User: The target is a DUF6966 domain-containing protein from Flavobacteriaceae.

Target sequence: MKQILQDILEILKTVGERQWIPVFENFILGMEISKSKELKKNIRMIYGGVGSFNDLVLYQNGQLCHKENTMLDELRRKLFKRITE

Starting nanobody, numbered sequentially: DVQLQESGGGSVQAGGSLTLSCTASGLISGRYLMGWYRQAPGKERELIATITDDGAAFYKDSVQGRFIITRDNTGDNTKSTVTLQMNRLKPEDTAVYYCNTIILSRGTQTWGQGTRVTVSS

The two are predicted to dock like this:
Amino acid sequence: MKQILQDILEILKTVGERQWIPVFENFILGMEISKSKELKKNIRMIYGGVGSFNDLVLYQNGQLCHKENTMLDELRRKLFKRITE
Amino acid sequence: DVQLQESGGGSVQAGGSLTLSCTASGLISGRYLMGWYRQAPGKERELIATITDDGAAFYKDSVQGRFIITRDNTGDNTKSTVTLQMNRLKPEDTAVYYCNTIILSRGTQTWGQGTRVTVSS
Repeated sequence: MKQILQDILEILKTVGERQWIPVFENFILGMEISKSKELKKNIRMIYGGVGSFNDLVLYQNGQLCHKENTMLDELRRKLFKRITE
Repeated sequence: DVQLQESGGGSVQAGGSLTLSCTASGLISGRYLMGWYRQAPGKERELIATITDDGAAFYKDSVQGRFIITRDNTGDNTKSTVTLQMNRLKPEDTAVYYCNTIILSRGTQTWGQGTRVTVSS
């Protein structure tokens, strides 16, 4: 799970998606100190409808980031599977 | 909109203690995080402590055991006050400290103005 969170954070940094960077910094901190249900509960909160992390599409300079969005879609699915087990 | 009021800070000798406070107002129901970042001269801002709306606390290794983040939701569901008790302070703790809130469902962030902490050897 930690590697998935780190990979997501790196994609967000690469494309300059500043809104979600602090969210994943907080999740990674939770991995280092606690492995509790509280971390999974927090992560579940970002999977919702309009305006949530699940709705996020990556752009850089107004251009759709095709490769990064494909990578993010896969990581987003893997993360969801890990927190719903 | 969330609004933050920070207080505390100042100068102390190494080994001393300081308490920072941050009150967030305009919070809506839902899961949110409040936390403290710091930025030392010439360094990037770093997350050092976070606390959930139900009181679970997480710390960076460099402050674990010395800093304590606590939360007080006194009587008003639209306000939350978070306190960072900083003990056994070291010169390397010298930084500007920023309070931050995150509403998890949308990733919405609010940042404080920053509070200077100086620790003398």

Reply: Every structure and outcome here comes from computer prediction, with nothing measured in a lab.

User: What would you expect from a binder with glutamate in place of Arg31, valine in place of Ala56 and isoleucine in place of Phe58? In CDR1, Arg31 salt-bridges the target's Glu38, hydrogen-bonds to Asn42 and touches Lys41 and Met45. In CDR2, Ala56 meets Glu38, while Phe58 covers Leu29, Gly30 and Ile33.

Reply: Expect roughly unchanged binding, so the starting design remains the template for further mutations. Glu31 pairs with the target's Lys41 but sits near Glu38, probably trading one attraction and repulsion for another. Ile58 covers the same patch, and Val56 grazes Ile33.

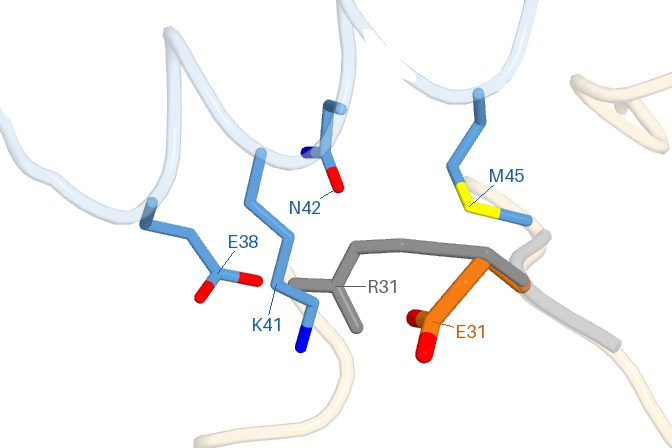
Glutamate in place of Arg31 near the target's Glu38, Lys41, Asn42 and Met45, with the old side chain gray, the new orange and target residues blue. Only one of the repeated predictions is pictured each time, with dashes for its possible hydrogen bonds; the text goes by what most predictions agree on, which may be fewer bonds.

User: What verdict would you give glutamate in place of Gln109? This CDR3 glutamine hydrogen-bonds to the target's backbone at Arg18 and Gln19 and rests on Pro22.

Reply: Unfavourable; predicted binding goes down. Glu109 keeps the Pro22 contact but loses the hydrogen bonds, probably because a carboxylate cannot donate them to backbone carbonyls.

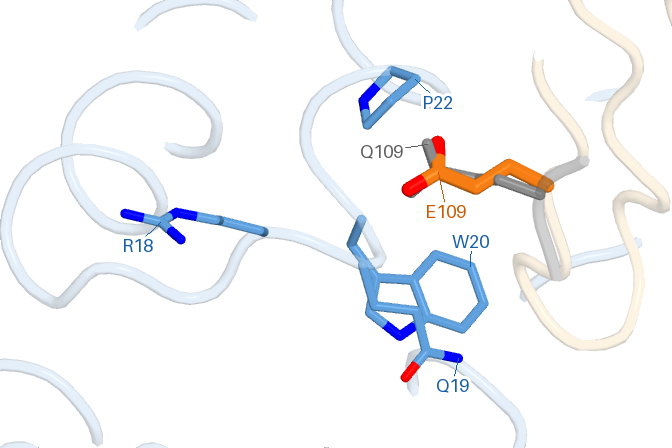
Glutamate in place of Gln109, by the target's Arg18, Gln19 and Pro22.

User: Any benefit from methionine in place of Ile102 and phenylalanine in place of Leu104? In CDR3, Ile102 lies against the target's Pro22 and Val23, and Leu104 against Phe27, Asn42 and Met45.

Reply: None. The pair is a large predicted liability, with no reliable binding arrangement. These helical surfaces may demand particular shapes, though neither mutation can be blamed individually.

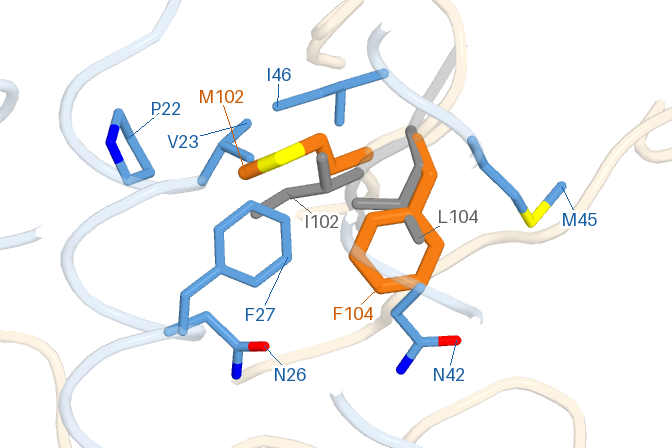
Methionine in place of Ile102 and phenylalanine in place of Leu104, by the target's Pro22, Val23, Phe27 and Met45.

User: What would you expect from tryptophan in place of Thr50 and tyrosine in place of Ala56? Thr50, in CDR2, hydrogen-bonds to the target's Asn26, and Ala56 touches Glu38.

Reply: Expect weaker binding, likely. Trp50 bonds to the Asn26 backbone and reaches Leu29 and Leu39, while Tyr56 stays on Glu38. But the binder's Arg31 loses its bond to Asn42 and Phe58 leaves Leu29, suggesting that the bulk displaces neighbours.

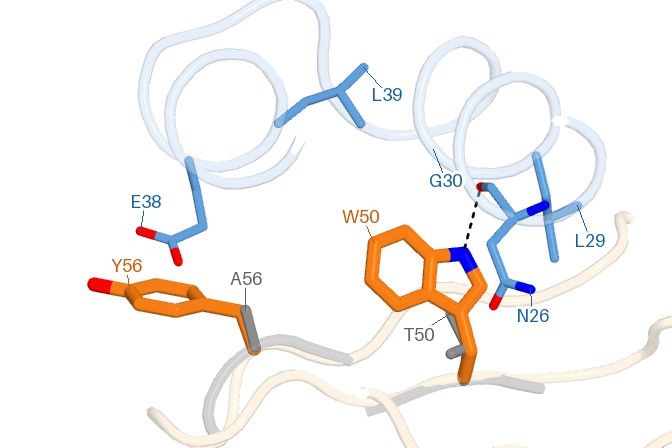
Tryptophan in place of Thr50 and tyrosine in place of Ala56, by the target's Asn26, Leu29, Glu38 and Leu39.

User: What is your verdict on lysine in place of Arg31, partner of the target's Glu38 and Asn42, with methionine in place of Leu104, which touches Phe27, Asn42 and Met45?

Reply: Unfavourable; computed binding falls. Met104 keeps those neighbours, but Lys31 retains only Met45. Lost polar contacts or methionine's greater flexibility could be responsible.

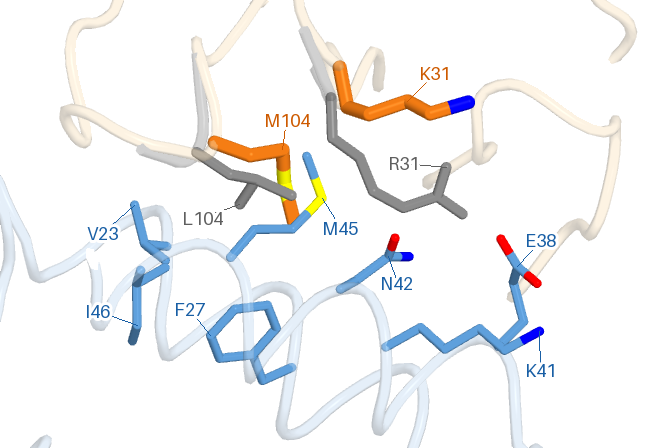
Lysine in place of Arg31 and methionine in place of Leu104, by the target's Phe27, Glu38, Asn42 and Met45.

User: Any gain from serine in place of Asp53, tyrosine in place of Phe58 and alanine in place of Ser105? Asp53 has no lasting contact, Phe58 covers the target's Leu29, Gly30 and Ile33, and Ser105 in CDR3 brushes Trp20, Met45, Gly51 and Ser52.

Reply: Yes, a predicted benefit, and this candidate becomes the template. Ser53 stays clear of the target, Tyr58 covers the same patch and Ala105 also brushes Ile46, while the binder's Leu104 loses Met45. These small shifts don't explain the gain.

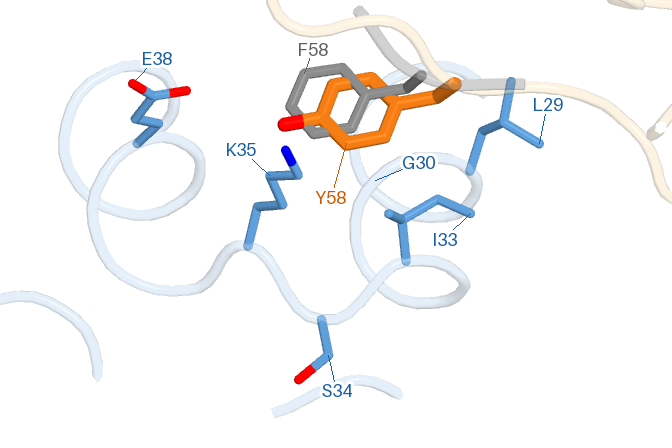
Tyrosine in place of Phe58, by the target's Leu29, Gly30 and Ile33.

User: What would you expect from isoleucine in place of Leu33, lysine in place of Tyr59 and arginine in place of Gly107? Leu33 (CDR1) touches the target's Asn26, Tyr59 (CDR2) skims Leu29, and Gly107 (CDR3) skims Gln19, Trp20 and Val23.

Reply: Expect much weaker binding. Ile33 and Lys59 keep their contacts. Arg107 reaches the target's Trp20 and Ser52 and bonds to the backbone of Gly48, Val50 and Gly51, but the binder's Arg106 and Gln109 lose hydrogen bonds. The long side chain may unsettle CDR3.

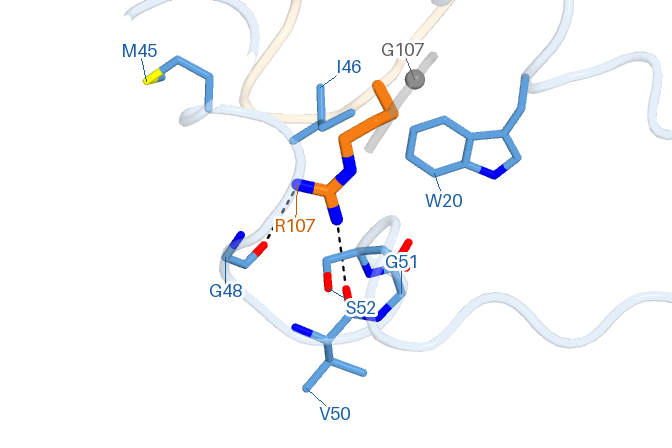
Arginine in place of Gly107, by the target's Trp20, Gly48, Val50, Gly51 and Ser52.

User: What verdict goes to phenylalanine in place of Tyr58, over the target's Leu29, Gly30 and Ile33?

Reply: Neutral; predicted binding is flat, and the template keeps tyrosine. Phe58 covers the same patch, and the binder's Leu104 regains Met45. The hydroxyl seems dispensable, so the earlier gain probably involves Ser53, Ala105 or both.

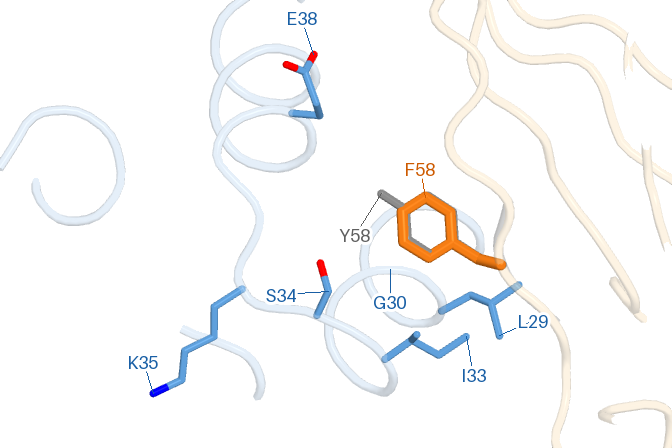
Phenylalanine in place of Tyr58, by the target's Leu29, Gly30 and Ile33.

User: Any benefit from asparagine in place of Thr50, leucine in place of Ile102 and isoleucine in place of Ala105? Thr50 bonds to the target's Asn26, Ile102 meets Pro22 and Val23, and Ala105 lies lightly against Trp20, Met45, Ile46, Gly51 and Ser52.

Reply: None. Predicted binding drops sharply, with no dependable placement on the target. Crowding at 105 or altered branching at 102 is plausible, but the mutations can't be separated.

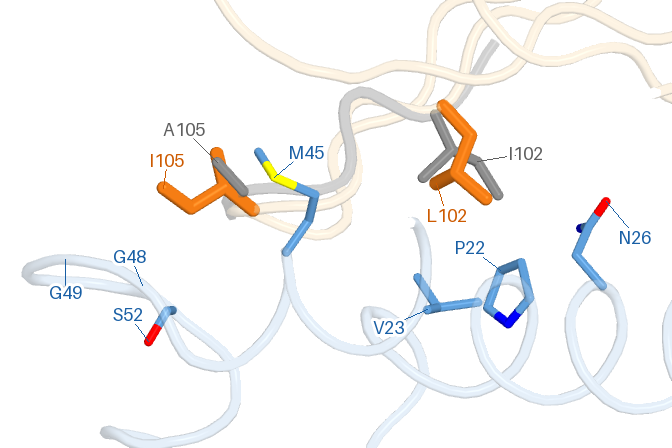
Leucine in place of Ile102 and isoleucine in place of Ala105, by the target's Pro22, Val23, Met45 and Ser52.

User: What would you expect from just isoleucine in place of Leu33, beside the target's Asn26?

Reply: Expect about the same binding, leaving the template unchanged. Ile33 still touches Asn26, and the binder's Thr50 picks up Leu29. Either isomer seems to fit, pointing the earlier triple mutation's loss toward Lys59 or Arg107.

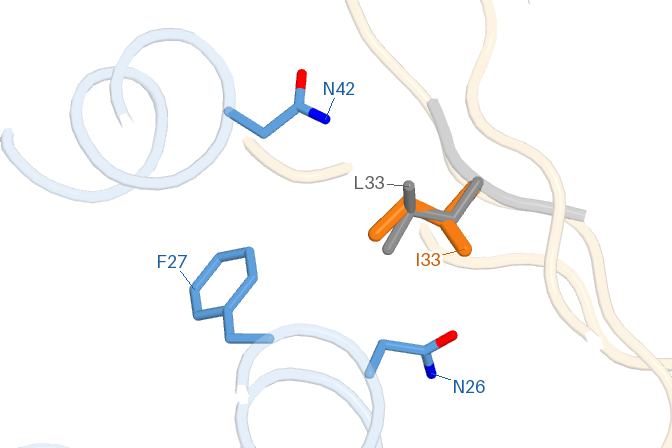
Isoleucine in place of Leu33, by the target's Asn26, Phe27 and Asn42.

User: What is your verdict on phenylalanine in place of Tyr58 with arginine in place of Tyr59? Tyr58 covers the target's Leu29, Gly30 and Ile33, and Tyr59 grazes Leu29.

Reply: Neutral; computed binding holds level, and the template stands. Phe58 adds the target's Lys35, while Arg59 still only grazes Leu29. A positive charge seems tolerable at 59, making Arg107 the likelier earlier culprit.

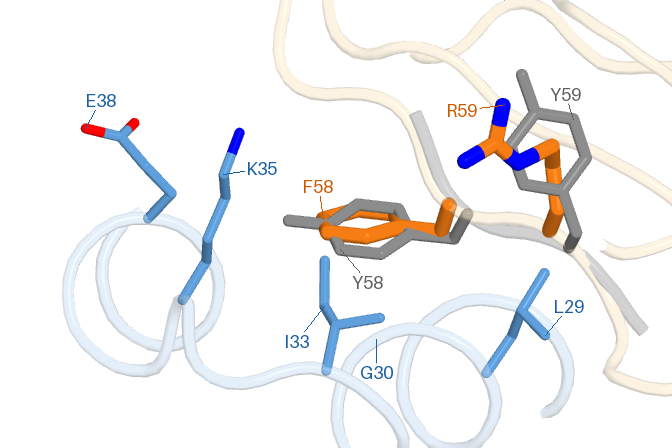
Phenylalanine in place of Tyr58 and arginine in place of Tyr59, by the target's Leu29, Ile33 and Lys35.

User: Any gain from leucine in place of Tyr59, near the target's Leu29, and histidine in place of Ile102, on Pro22 and Val23?

Reply: None. The predicted loss is large, and no convincing complex emerges. A polar ring probably suits that nonpolar patch poorly, although Leu59 may contribute.

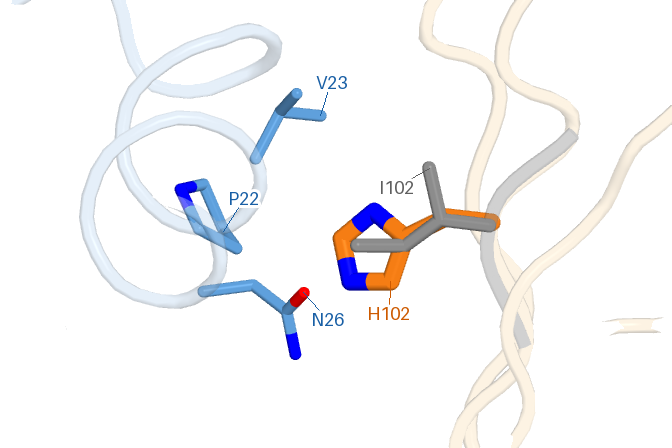
Histidine in place of Ile102, by the target's Pro22, Val23 and Asn26.

User: What would you expect from asparagine in place of Gln109, which bonds to the target's backbone at Arg18 and Gln19 and touches Pro22?

Reply: Expect stronger binding, probably, and this becomes the template. Asn109 gives up Arg18 but keeps Gln19 and Pro22. In the binder's framework, Trp111 gains Pro22, and Tyr37 switches its hydrogen bond from Asn26 to Glu25. Unlike glutamate, the shorter amide remains a donor, and it may allow closer seating.

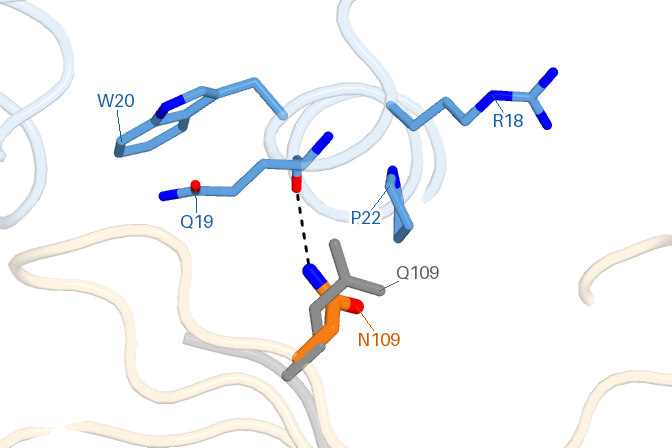
Asparagine in place of Gln109, by the target's Arg18, Gln19 and Pro22.

User: What verdict would you give leucine in place of Tyr59 and arginine in place of Leu104? Tyr59 skims the target's Leu29 and Ile33, and Leu104 sits against Phe27 and Asn42.

Reply: Strongly unfavourable; predicted binding plunges, with no trustworthy arrangement. Forcing a charge against Phe27 is a likely cause, though Leu59 again cannot be cleared.

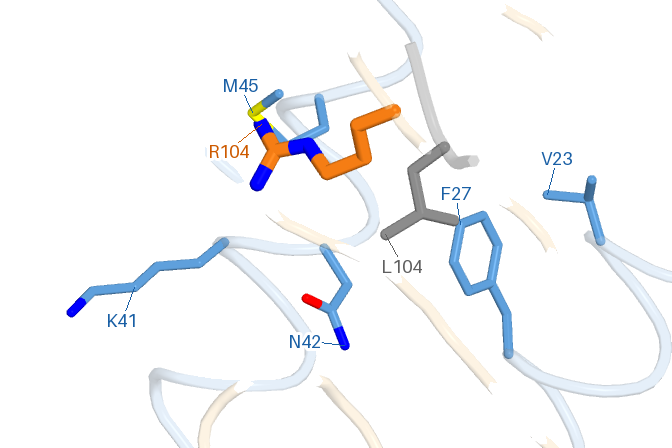
Arginine in place of Leu104, overlaid on the template's pose, by the target's Phe27, Asn42 and Met45.

User: Any benefit from valine in place of Tyr58, tyrosine in place of Leu104 and phenylalanine in place of Arg106? Tyr58 covers the target's Leu29, Gly30 and Ile33, and Leu104 meets Phe27 and Asn42. Arg106, in CDR3, bonds to Gln19 and the Val50 backbone and touches Gly51.

Reply: None. It's a major predicted liability. Val58 keeps its patch and Tyr104 adds the target's Met45, but Phe106 loses the Val50 bond, and the binder's Thr50 loses Asn26. Tyr37 swings back from Glu25 to Asn26. Bulk at 104 may shift the binder.

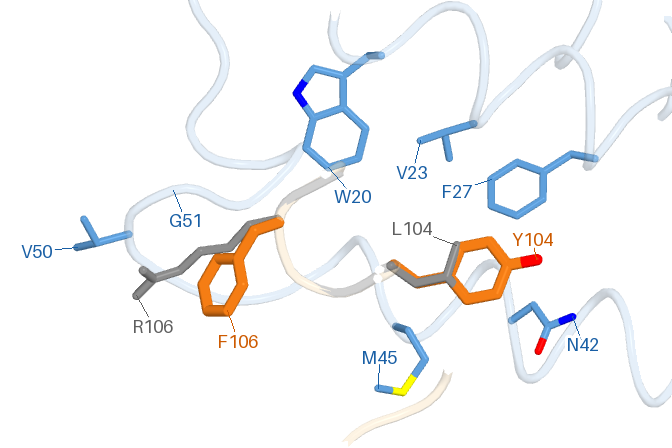
Tyrosine in place of Leu104 and phenylalanine in place of Arg106, by the target's Phe27, Met45, Val50 and Gly51.

User: What would you expect from phenylalanine in place of Arg31 and alanine in place of Gly107? Arg31 engages the target's Glu38, Asn42 and Met45, while Gly107 brushes Gln19, Trp20 and Val23.

Reply: Expect stronger binding, making this the template. Phe31 lies against the target's Asn42 and Met45, without the salt bridge. Ala107 nestles against Gln19 and Trp20, its backbone bonding to Gln19, and the binder's Leu104 gains Val23. Better nonpolar packing probably helps, though the credit can't be divided.

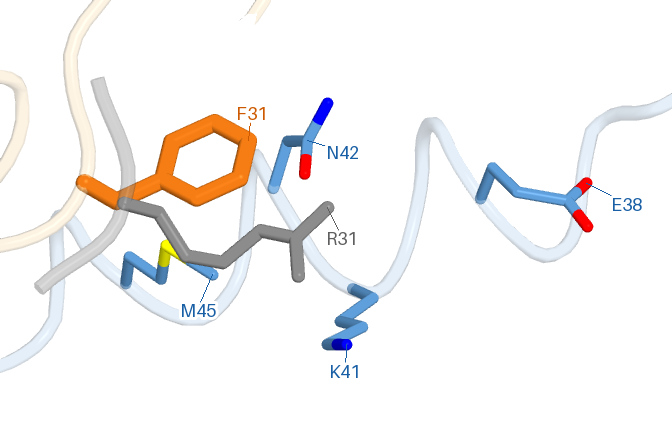
Phenylalanine in place of Arg31, by the target's Glu38, Lys41, Asn42 and Met45.

User: What is your verdict on tyrosine in place of Phe31, tyrosine in place of Asn100 and tryptophan in place of Arg106? Phe31 touches the target's Asn42 and Met45, Asn100 in CDR3 grazes Pro22, and Arg106 holds Val50 and Gly51.

Reply: Unfavourable; predicted binding declines. Tyr31 gains a hydrogen bond to the target's Asn42, Tyr100 to Asn26 and Trp106 to Gln19, but the binder's Asn109 leaves Pro22. Added bulk may cost more than those bonds return.

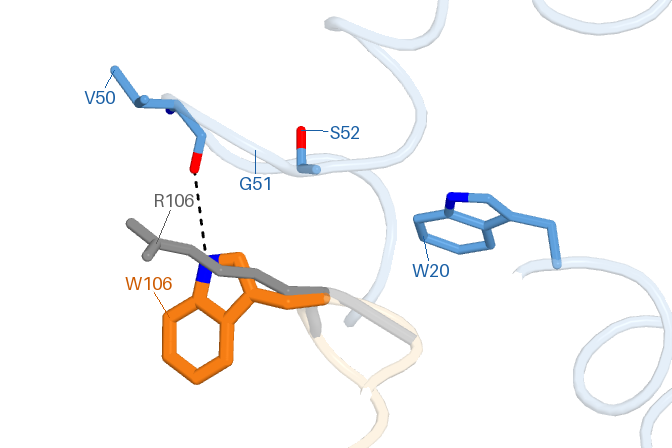
Tryptophan in place of Arg106, by the target's Trp20, Val50, Gly51 and Ser52.

User: Which design comes out best overall?

Reply: The template carrying Phe31, Ser53, Tyr58, Ala105, Ala107 and Asn109, which is predicted to bind far better than the starting nanobody.

Final sequence: DVQLQESGGGSVQAGGSLTLSCTASGLISGFYLMGWYRQAPGKERELIATITSDGAAYYKDSVQGRFIITRDNTGDNTKSTVTLQMNRLKPEDTAVYYCNTIILARATNTWGQGTRVTVSS

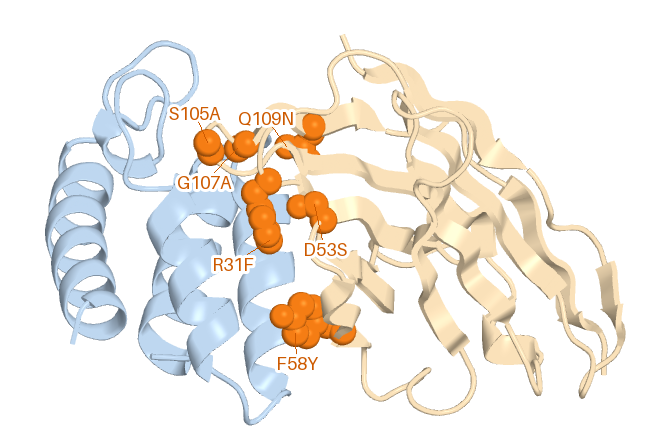
The final complex, with the target pale blue, the binder pale orange and side chains that differ from the start as orange spheres.

User: What does this target want from a binder?

Reply: The predictions favor closely fitting nonpolar side chains on its helices: binder Ile102 on the target's Pro22 and Val23, and Leu104 among Val23, Phe27, Asn42, Met45 and Ile46. Every candidate changing either fares worse, though always alongside other mutations. Phenylalanine at 31 suits Asn42 and Met45, and either aromatic tried at 58 suits Leu29, Gly30 and Ile33.

The favored design keeps binder positions 105 and 107 small, and anchors itself with hydrogen bonds from Asn109 to the target's Gln19 backbone, Arg106 to the Val50 backbone, Thr50 to Asn26 and Tyr37 to Glu25. The predictions argue against a negative charge at 109 and, less certainly, against bulk at 50, 105 or 107 and charged or aromatic replacements at 102 and 104, especially where new contacts displace existing ones.